# Fitting a helical minibinder to a PemK/MazF family toxin

The site on this type II toxin-antitoxin system PemK/MazF family toxin, from a Campylobacteraceae bacterium, mixes nonpolar side chains with charged groups and exposed backbone. A binder has to cover the greasy surface while compensating for the water it strips from the polar groups. All structures here were modeled, and the effects on binding are estimates that no experiment has tested.

Target sequence: MKRIEQGDIYLVNFGRKYNSEIGKIRPAVIVQHDMLNRTLPHVRYKGVLVVPLTTDDVITEYKITVSKRENLHKDSFIIANWICTIDYTHILFEKGRLTKLRAQEIEELKKRICALM

Starting binder, 69 residues: SAEELIEEFDELLQGFYEAEEEVEEEMEELEENGGSEDEIQRQARIAIIITAIYIAKMLKVMFKLDKLS

Modelled complex:
């Protein structure tokens, strides 16, 4: 079972549930604490908290810019209020990890998510 | 404790998956039986509310874990 870490950015196949993403493959950042990530091999329900990225420059206070780097080939934006849960099996590991957020970027993202609450 | 918070998160995921399954079953039944657009829209709104509630609870657990580490 592939290990994931907070701040990892993977391609994810978003299911067509209630969050309006229709069968779309998008980059997403793993936002949940690594203590939760380490439990994934041992739990029945393998839901993972993620935030999708978009290349559309949306005007919002919840936007964090991630410049292209590593295997993330376009400047992208994390939109914190798009946070959702996806099943671990929807992560496209065969496409490889695109990049990983720096510690400062992770802390900024958590602040934006906390502000939603 | 961290162990208690991890268990709470797992229980929330279980509840969320079970609630999603129930909504999915209702949506499938409506589609099979020609449910009205109003009935389908109501189920979609229920799903959105359920998702928001579970996401908020899971986030609270996540931030409590952050404080421990």
């Amino acid at each position: 079972m592939k290990r994931i870490e907070q701040g990892d950015i993977y391609l994810v196949n978003f299911g067509r549930k209630y969050n309006s993403e229709i069968g779309k493959i998008r980059p997403a950042v793993i936002v949940q604490h690594d203590m939760l990530n380490r439990t994934l091999p041992h739990v029945r329900y393998k839901g993972v908290l993620v935030v999708p990225l978009t290349t559309d420059d949306v005007i919002t206070e919840y936007k964090i810019t991630v410049s292209k780097r590593e295997n993330l080939h376009k400047d992208s934006f994390i939109i914190a209020n798009w946070i959702c849960t996806i099943d671990y099996t929807h992560i496209l590991f065969e496409k490889g990890r695109l990049t990983k957020l720096r510690a400062q970027e992770i802390e900024e993202l958590k602040k934006r998510i906390c502000a939603l609450m | 404790s961290a162990e208690e918070l991890i268990e709470e998160f797992d229980e929330l995921l279980q509840g969320f998956y079970e609630a999603e399954e129930e909504v999915e079953e209702e949506m499938e039944e409506l589609e099979e039986n020609g449910g009205s657009e109003d009935e389908i829209q109501r189920q979609a709104r229920i799903a959105i509310i359920i998702t928001a509630i579970y996401i908020a609870k899971m986030l609270k657990v996540m931030f409590k874990l952050d404080k421990l580490s």

The binder's first helix ran past target Met35, Leu36, Val43 and Tyr45, while its second lay against target Ile83, Cys84 and the helix bearing Lys110. A script chose the mutations, all in the binder. Each mutant was built on the best design so far and compared with it.

## 1. Tyr17→Phe + Glu24→Asp

This mutant was predicted to bind far worse. Binder Tyr17, in the first helix, had hydrogen-bonded to the target's Gly47 backbone and Asp87. Phenylalanine still rested against target Tyr45 and Gly47 but, lacking the hydroxyl, made neither bond, which plausibly mattered in this background. Binder position 24 only grazed target Lys17 with either acid.

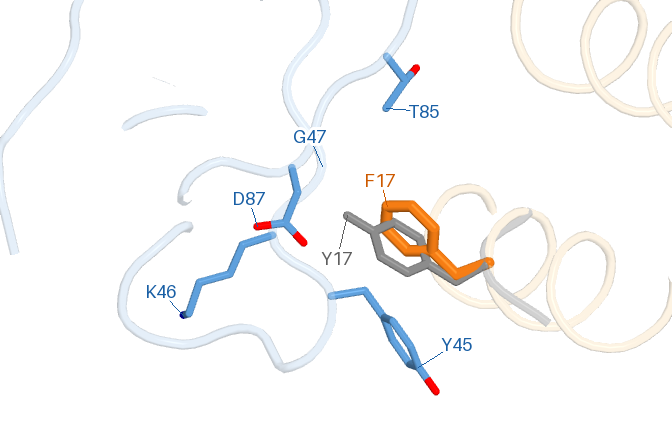
Tyr17→Phe near target Tyr45, Gly47 and Asp87, with the old side chain in gray, the new one in orange and target residues in blue. The close-ups each come from a single predicted structure, whose polar contacts are dashed; the description keeps to bonds found in a majority of the models.

## 2. Ile55→Val + Leu65→Gly

Predicted binding was much weaker. In the binder's second helix, Ile55 had touched target Cys84, and Leu65 had covered target His33 and Leu36. The mutant could not be placed reliably, so its contacts were unknown. Glycine removes a whole side chain and tends to loosen helices, making it the likelier culprit.

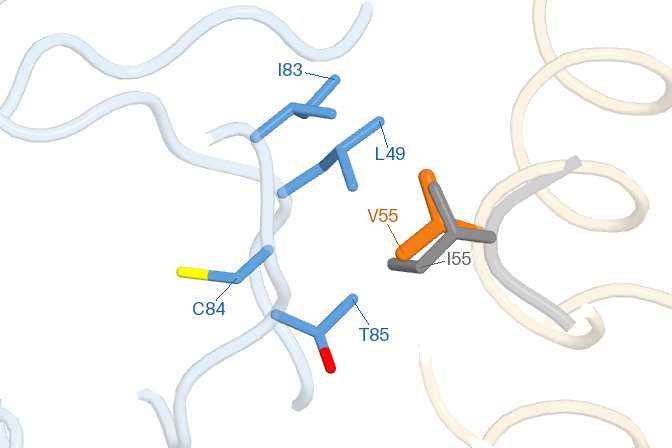
Ile55→Val beside target Leu49, Ile83, Cys84 and Thr85.

## 3. Tyr17→Phe + Leu59→Gln

The pair was predicted to destabilize the complex severely, and no dependable binding arrangement emerged. Binder Leu59 had sat against target Ile83, Ile113 and Met117, a nonpolar cluster that would probably suit glutamine's amide poorly. Its effect could not be separated from the loss of the tyrosine hydroxyl.

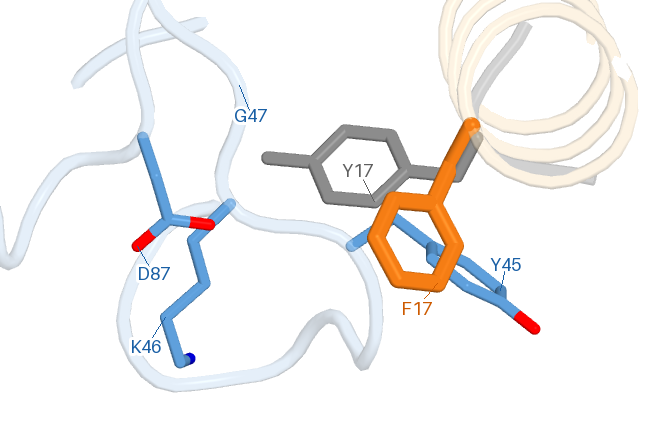
Tyr17→Phe, overlaid on the earlier design's pose, with target Tyr45, Gly47 and Asp87.

## 4. Tyr17→Phe + Glu25→Ala

A much weaker binder was expected from these mutations. Binder Phe17 again kept the ring contacts with target Tyr45 and Gly47 without the hydrogen bonds, while binder Met58 gained a contact with target Thr85. Position 25 of the binder had no lasting target contact in either form, which pointed toward the hydroxyl as the relevant loss here.

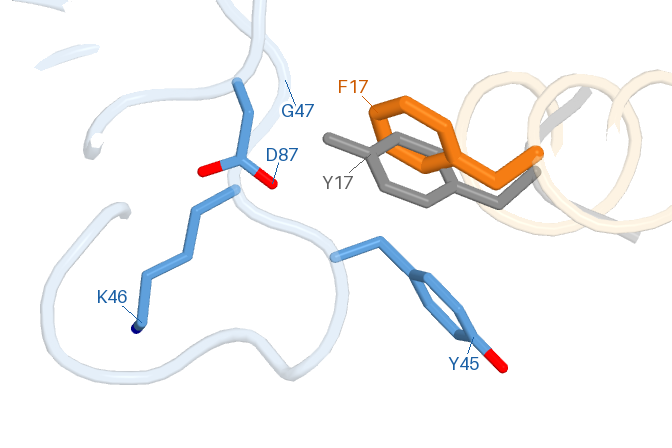
Tyr17→Phe alongside target Tyr45, Lys46, Gly47 and Asp87.

## 5. Leu13→Ala + Tyr17→Ile

By the score, this mutant was far inferior, and its position on the target was uncertain. Binder Leu13 and Tyr17, a helical turn apart, had both covered target Gly47. Shrinking one and replacing the other with a branched hydrocarbon may have left that stretch of backbone with too little cover and no polar partner.

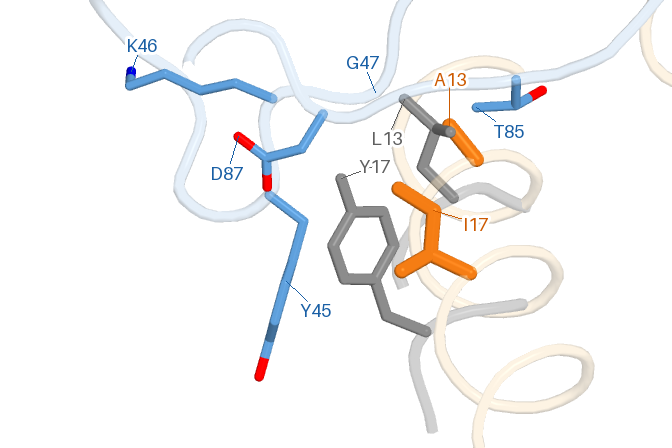
Leu13→Ala + Tyr17→Ile around target Tyr45, Gly47, Thr85 and Asp87.

## 6. Asp10→Leu + Leu13→Val

This mutant was predicted to bind better, and it became the best design so far. Binder Asp10 had placed a carboxylate against nonpolar target Val43. Leucine kept that contact and also reached target Thr39, plausibly a better chemical match. At binder position 13, valine met target Tyr45 where leucine had met Gly47.

Binder Ile6 gained target Leu36, while binder Ala2 and Leu65 lost target Met35 and His33, respectively. Both mutations were carried forward, though neither could be credited alone.

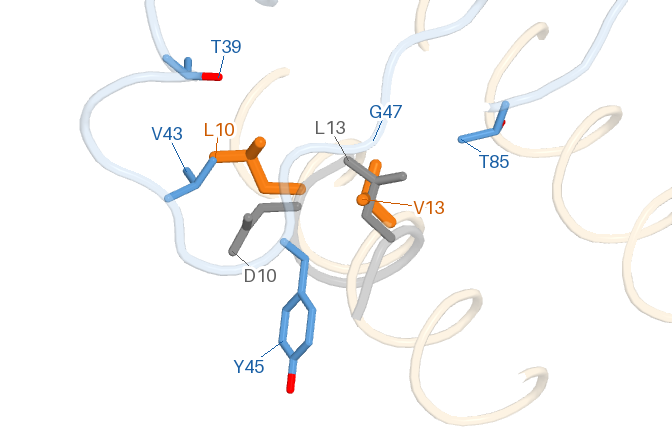
Asp10→Leu + Leu13→Val with target Thr39, Val43, Tyr45 and Gly47.

## 7. Phe9→Met + Tyr17→Lys

Modeled binding weakened sharply, with no trustworthy placement of the binder. Its Phe9 had bridged target Leu36 and Leu49. The mutations exchanged two rigid rings on the first helix for flexible chains, probably at a cost in packing. Any attraction between the new lysine and target Asp87 was apparently not enough.

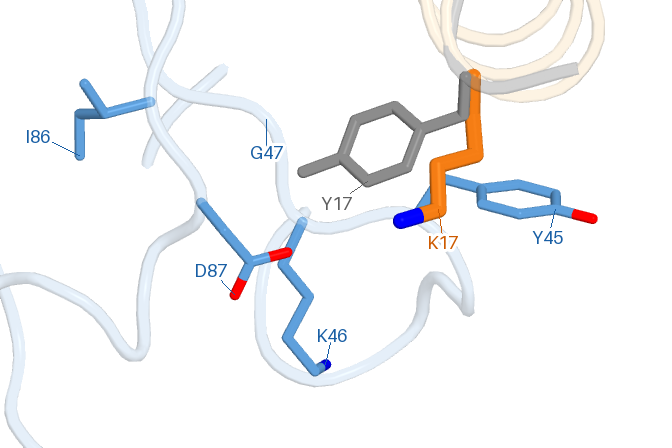
Tyr17→Lys, superimposed on the earlier design's pose, near target Tyr45, Gly47 and Asp87.

## 8. Tyr17→Leu + Phe63→Leu

These mutations were predicted to destabilize the complex greatly. Binder Leu17 retained only target Tyr45 and made no hydrogen bonds. In the second helix, Leu63 kept target Cys114 and Met117 but lacked phenylalanine's reach to Lys110 and Ile113. Binder Phe9 and Met58 also lost target Leu49, although binder Leu65 gained target Met35. Packing thus seemed to thin along both helices.

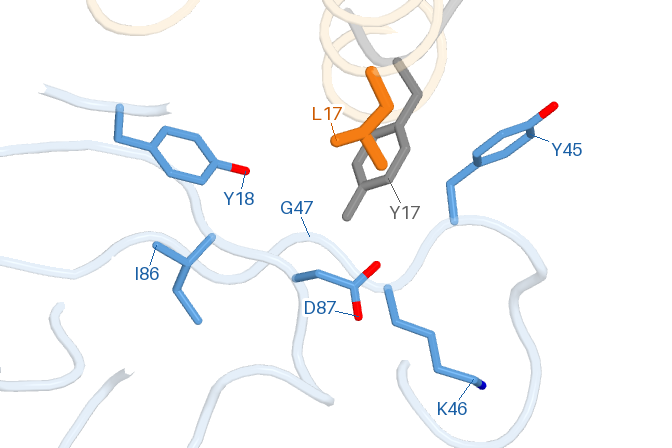
Tyr17→Leu among target Tyr18, Tyr45, Gly47 and Asp87.

## 9. Tyr17→Ala + Glu20→Asp

The mutant was expected to be a weaker binder. Binder Ala17 still touched target Tyr45 but gave up Gly47 and the hydrogen bonds. The acid at binder position 20 moved its glancing contact from target Tyr18 to Lys17, and binder Leu65 regained target His33. The contacts did not explain why this loss was milder than with larger replacements for the tyrosine.

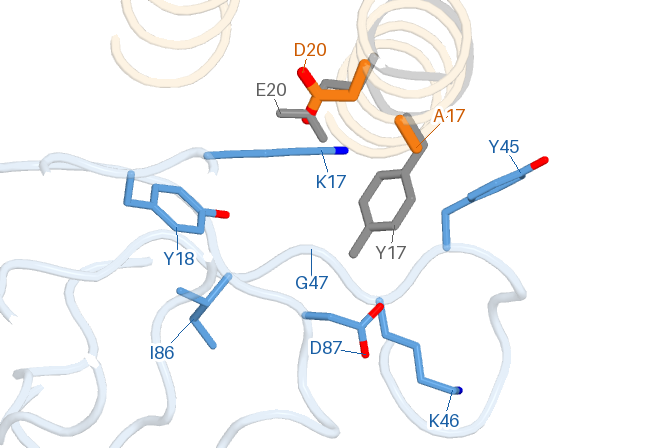
Tyr17→Ala + Glu20→Asp near target Lys17, Tyr18, Tyr45 and Asp87.

## 10. Phe16→Leu + Asp66→Glu

Predicted binding was stronger, and both mutations were kept in the new best design so far. Binder Leu16 touched target Thr85 as phenylalanine had. Near the end of the second helix, Asp66 had formed a salt bridge with target Lys110 but lay close to the like charge of target Glu107.

The longer Glu66 kept the bridge without that close approach, hydrogen-bonded to target Gln6 and touched target His33. Neighboring binder Leu65 added target His33 and Met35. The extra reach offered a plausible explanation, although Leu16 may also have contributed.

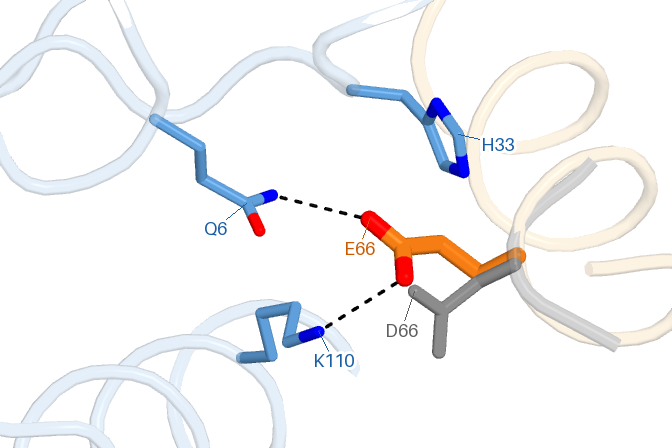
Asp66→Glu with target Gln6, His33 and Lys110.

## 11. Leu10→Pro + Tyr17→Arg

This combination was predicted to bind much worse. Binder Pro10 kept target Val43 but lost Thr39, and proline, having no backbone NH, commonly distorts a helix. Binder Arg17 touched target Tyr45 without pairing with Asp87. Other contacts shifted too: binder Ile6 moved from target Leu36 to Thr39, and binder Leu16 lost target Thr85, suggesting a reseated first helix.

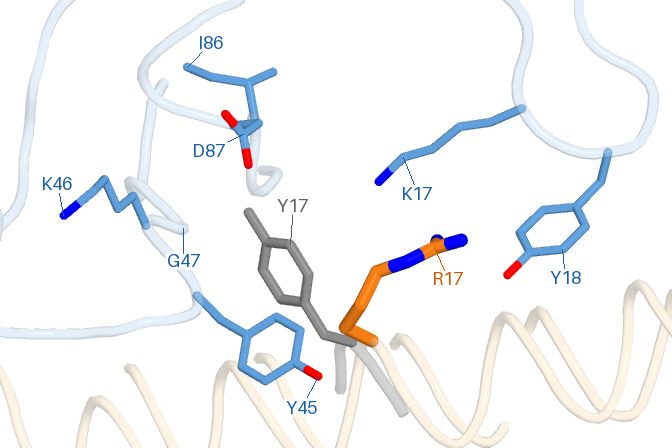
Tyr17→Arg near target Tyr45, Gly47, Ile86 and Asp87.

## 12. Tyr17→Phe + Ala47→Lys

Predicted binding was essentially unchanged, so the best design so far stood. Binder Phe17 lay against target Tyr45, Gly47 and Asp87 without hydrogen bonds. Binder position 47 had no persistent target contact before or after, and a salt bridge from binder Glu20 to target Lys17 disappeared.

The contacts did not explain this tolerance of phenylalanine. The mutations adopted earlier, or the new lysine, may have compensated, so the hydroxyl's value appeared to depend on context.

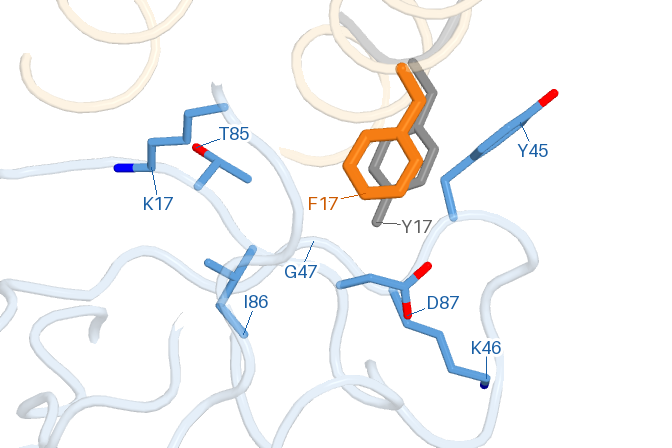
Tyr17→Phe beside target Tyr45, Gly47, Thr85 and Asp87.

## 13. Glu18→Gln + Glu24→Asp

This mutant was expected to bind about as well and was not adopted. Binder position 18 only brushed target Tyr45, whether charged or neutral. Binder Asp24 formed a salt bridge with target Lys17, which Glu24 had merely skimmed, while binder Glu20 lost its own. The lysine had swapped acidic partners, probably an even trade.

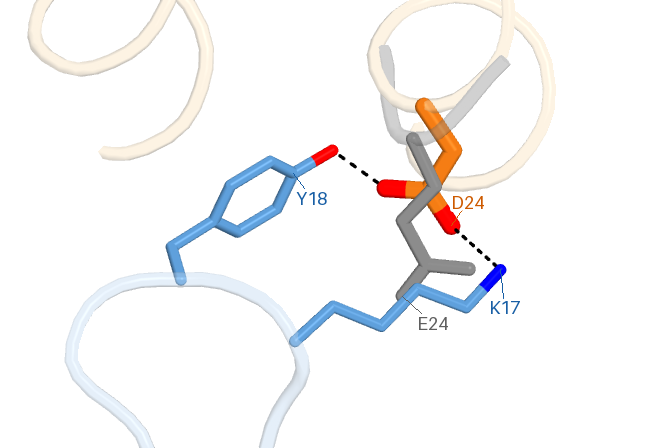
Glu24→Asp next to target Lys17 and Tyr18.

## 14. Leu10→Ala + Gln14→Leu

The mutant proved far inferior by the score. Binder Ala10 lost target Thr39 and scarcely reached Val43, while Leu14 touched target Tyr45 as glutamine had. Binder Tyr17, though unmutated, lost its packing and hydrogen bond with target Gly47, which binder Val13 now touched. A side chain too small at position 10 may have let the helix shift, but Leu14 could not be excluded.

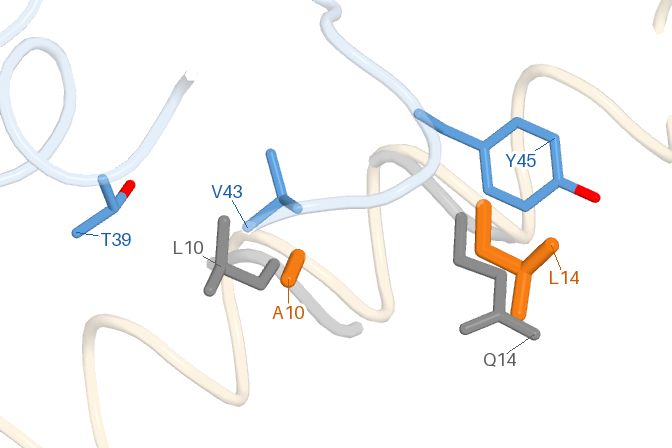
Leu10→Ala + Gln14→Leu with target Thr39, Val43 and Tyr45.

## 15. Ile6→Met + Phe9→Met

A large drop in binding was predicted, and the modeled complex was too uncertain to yield contacts. Binder Ile6 and Phe9 had together covered target Met35, Leu36 and Leu49. Methionine is also nonpolar, so shape and rigidity probably mattered on this patch. Both mutants containing Met9 fared poorly, though each carried another mutation.

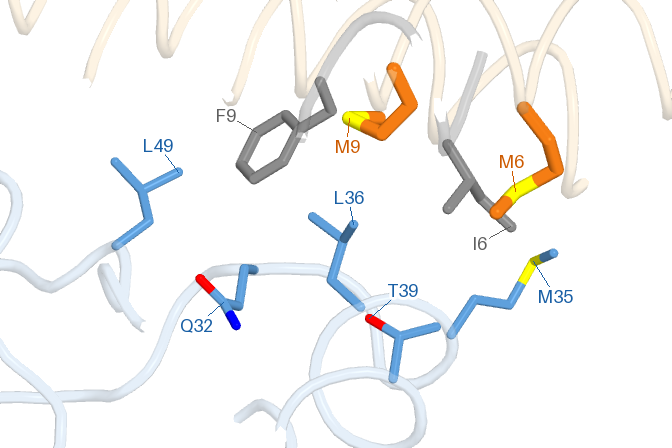
Ile6→Met + Phe9→Met near target Met35, Leu36 and Leu49.

## 16. Ile55→Val + Lys67→Ala

The predicted stability of the complex hardly changed, and neither mutation was kept. Binder Val55 gave up target Cys84 for faint contacts with Leu49, Ile83 and Thr85. Binder position 67 stayed essentially clear of the target. This tolerance of valine strengthened the suspicion that Leu65→Gly had caused the loss in mutant 2, although the backgrounds differed.

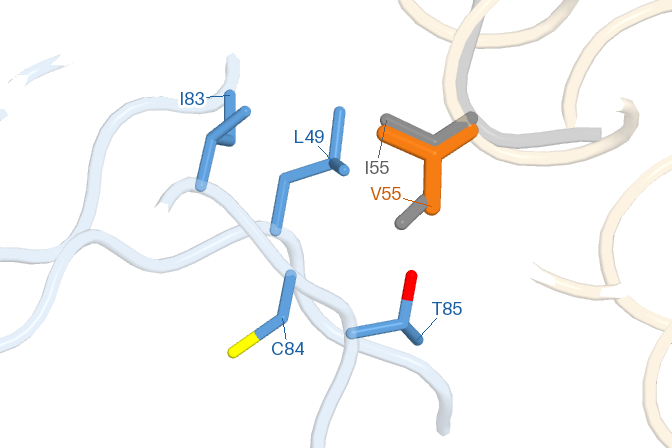
Ile55→Val among target Leu49, Ile83, Cys84 and Thr85.

## 17. Phe9→Tyr + Ala47→Lys

This mutant was roughly level by the score and was not carried forward. Binder Tyr9 kept target Leu36, but both it and binder Met58 lost target Leu49. Binder Lys47 came lightly against target Lys17, and binder Glu20 lost its salt bridge there. Retaining an aromatic ring at position 9 may have been sufficient.

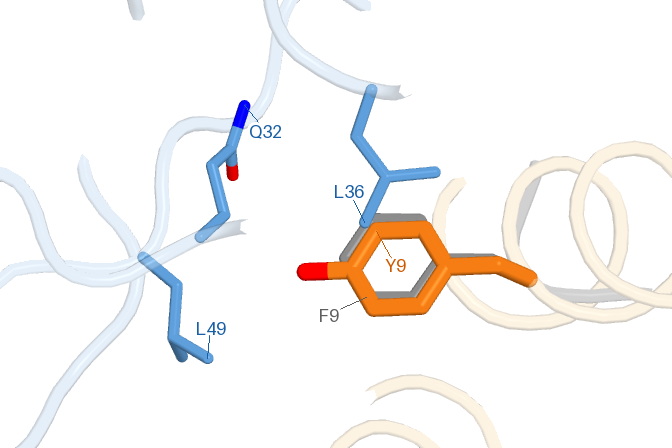
Phe9→Tyr with target Gln32, Leu36 and Leu49.

## The resulting design

The best design overall was mutant 10, carrying Asp10→Leu + Leu13→Val + Phe16→Leu + Asp66→Glu. It was predicted to bind better than the starting design, and its interface was modeled with confidence.

Final binder: SAEELIEEFLELVQGLYEAEEEVEEEMEELEENGGSEDEIQRQARIAIIITAIYIAKMLKVMFKLEKLS

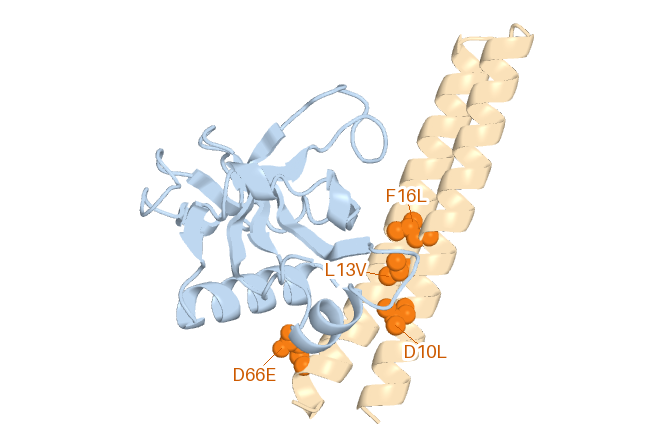
The whole final complex, with the target in pale blue, the binder in pale orange and side chains that differ from the start as orange spheres.

## What the predictions favored

Along the binder's first helix, the predictions favored Ile6 and an aromatic residue at 9 over target Met35, Leu36 and Leu49. Leu10 suited target Thr39 and Val43, in company with Val13 against target Tyr45. Tyrosine was the safest choice at binder position 17, pairing a ring with hydrogen bonds to target Gly47 and Asp87. Phenylalanine was tolerated there only once, and every mutant with a nonaromatic replacement was predicted to bind worse.

On the second helix, the favored design kept bulky nonpolar Leu59 and Phe63 against the patch formed by target Ile83, Ile113, Cys114 and Met117, and Leu65 over target His33, Met35 and Leu36. Glu66, adopted together with Leu16, supplied an acid long enough to reach target Gln6 as well as Lys110.

The predictions argued against proline or glycine at contacting helical positions, methionine at 6 and 9, smaller side chains at 10 or 63, and a polar residue at 59, although each warning rested on paired mutations. Binder positions 18, 24, 47, 55 and 67 appeared more forgiving, and rearranging charges around target Lys17 brought no predicted gain.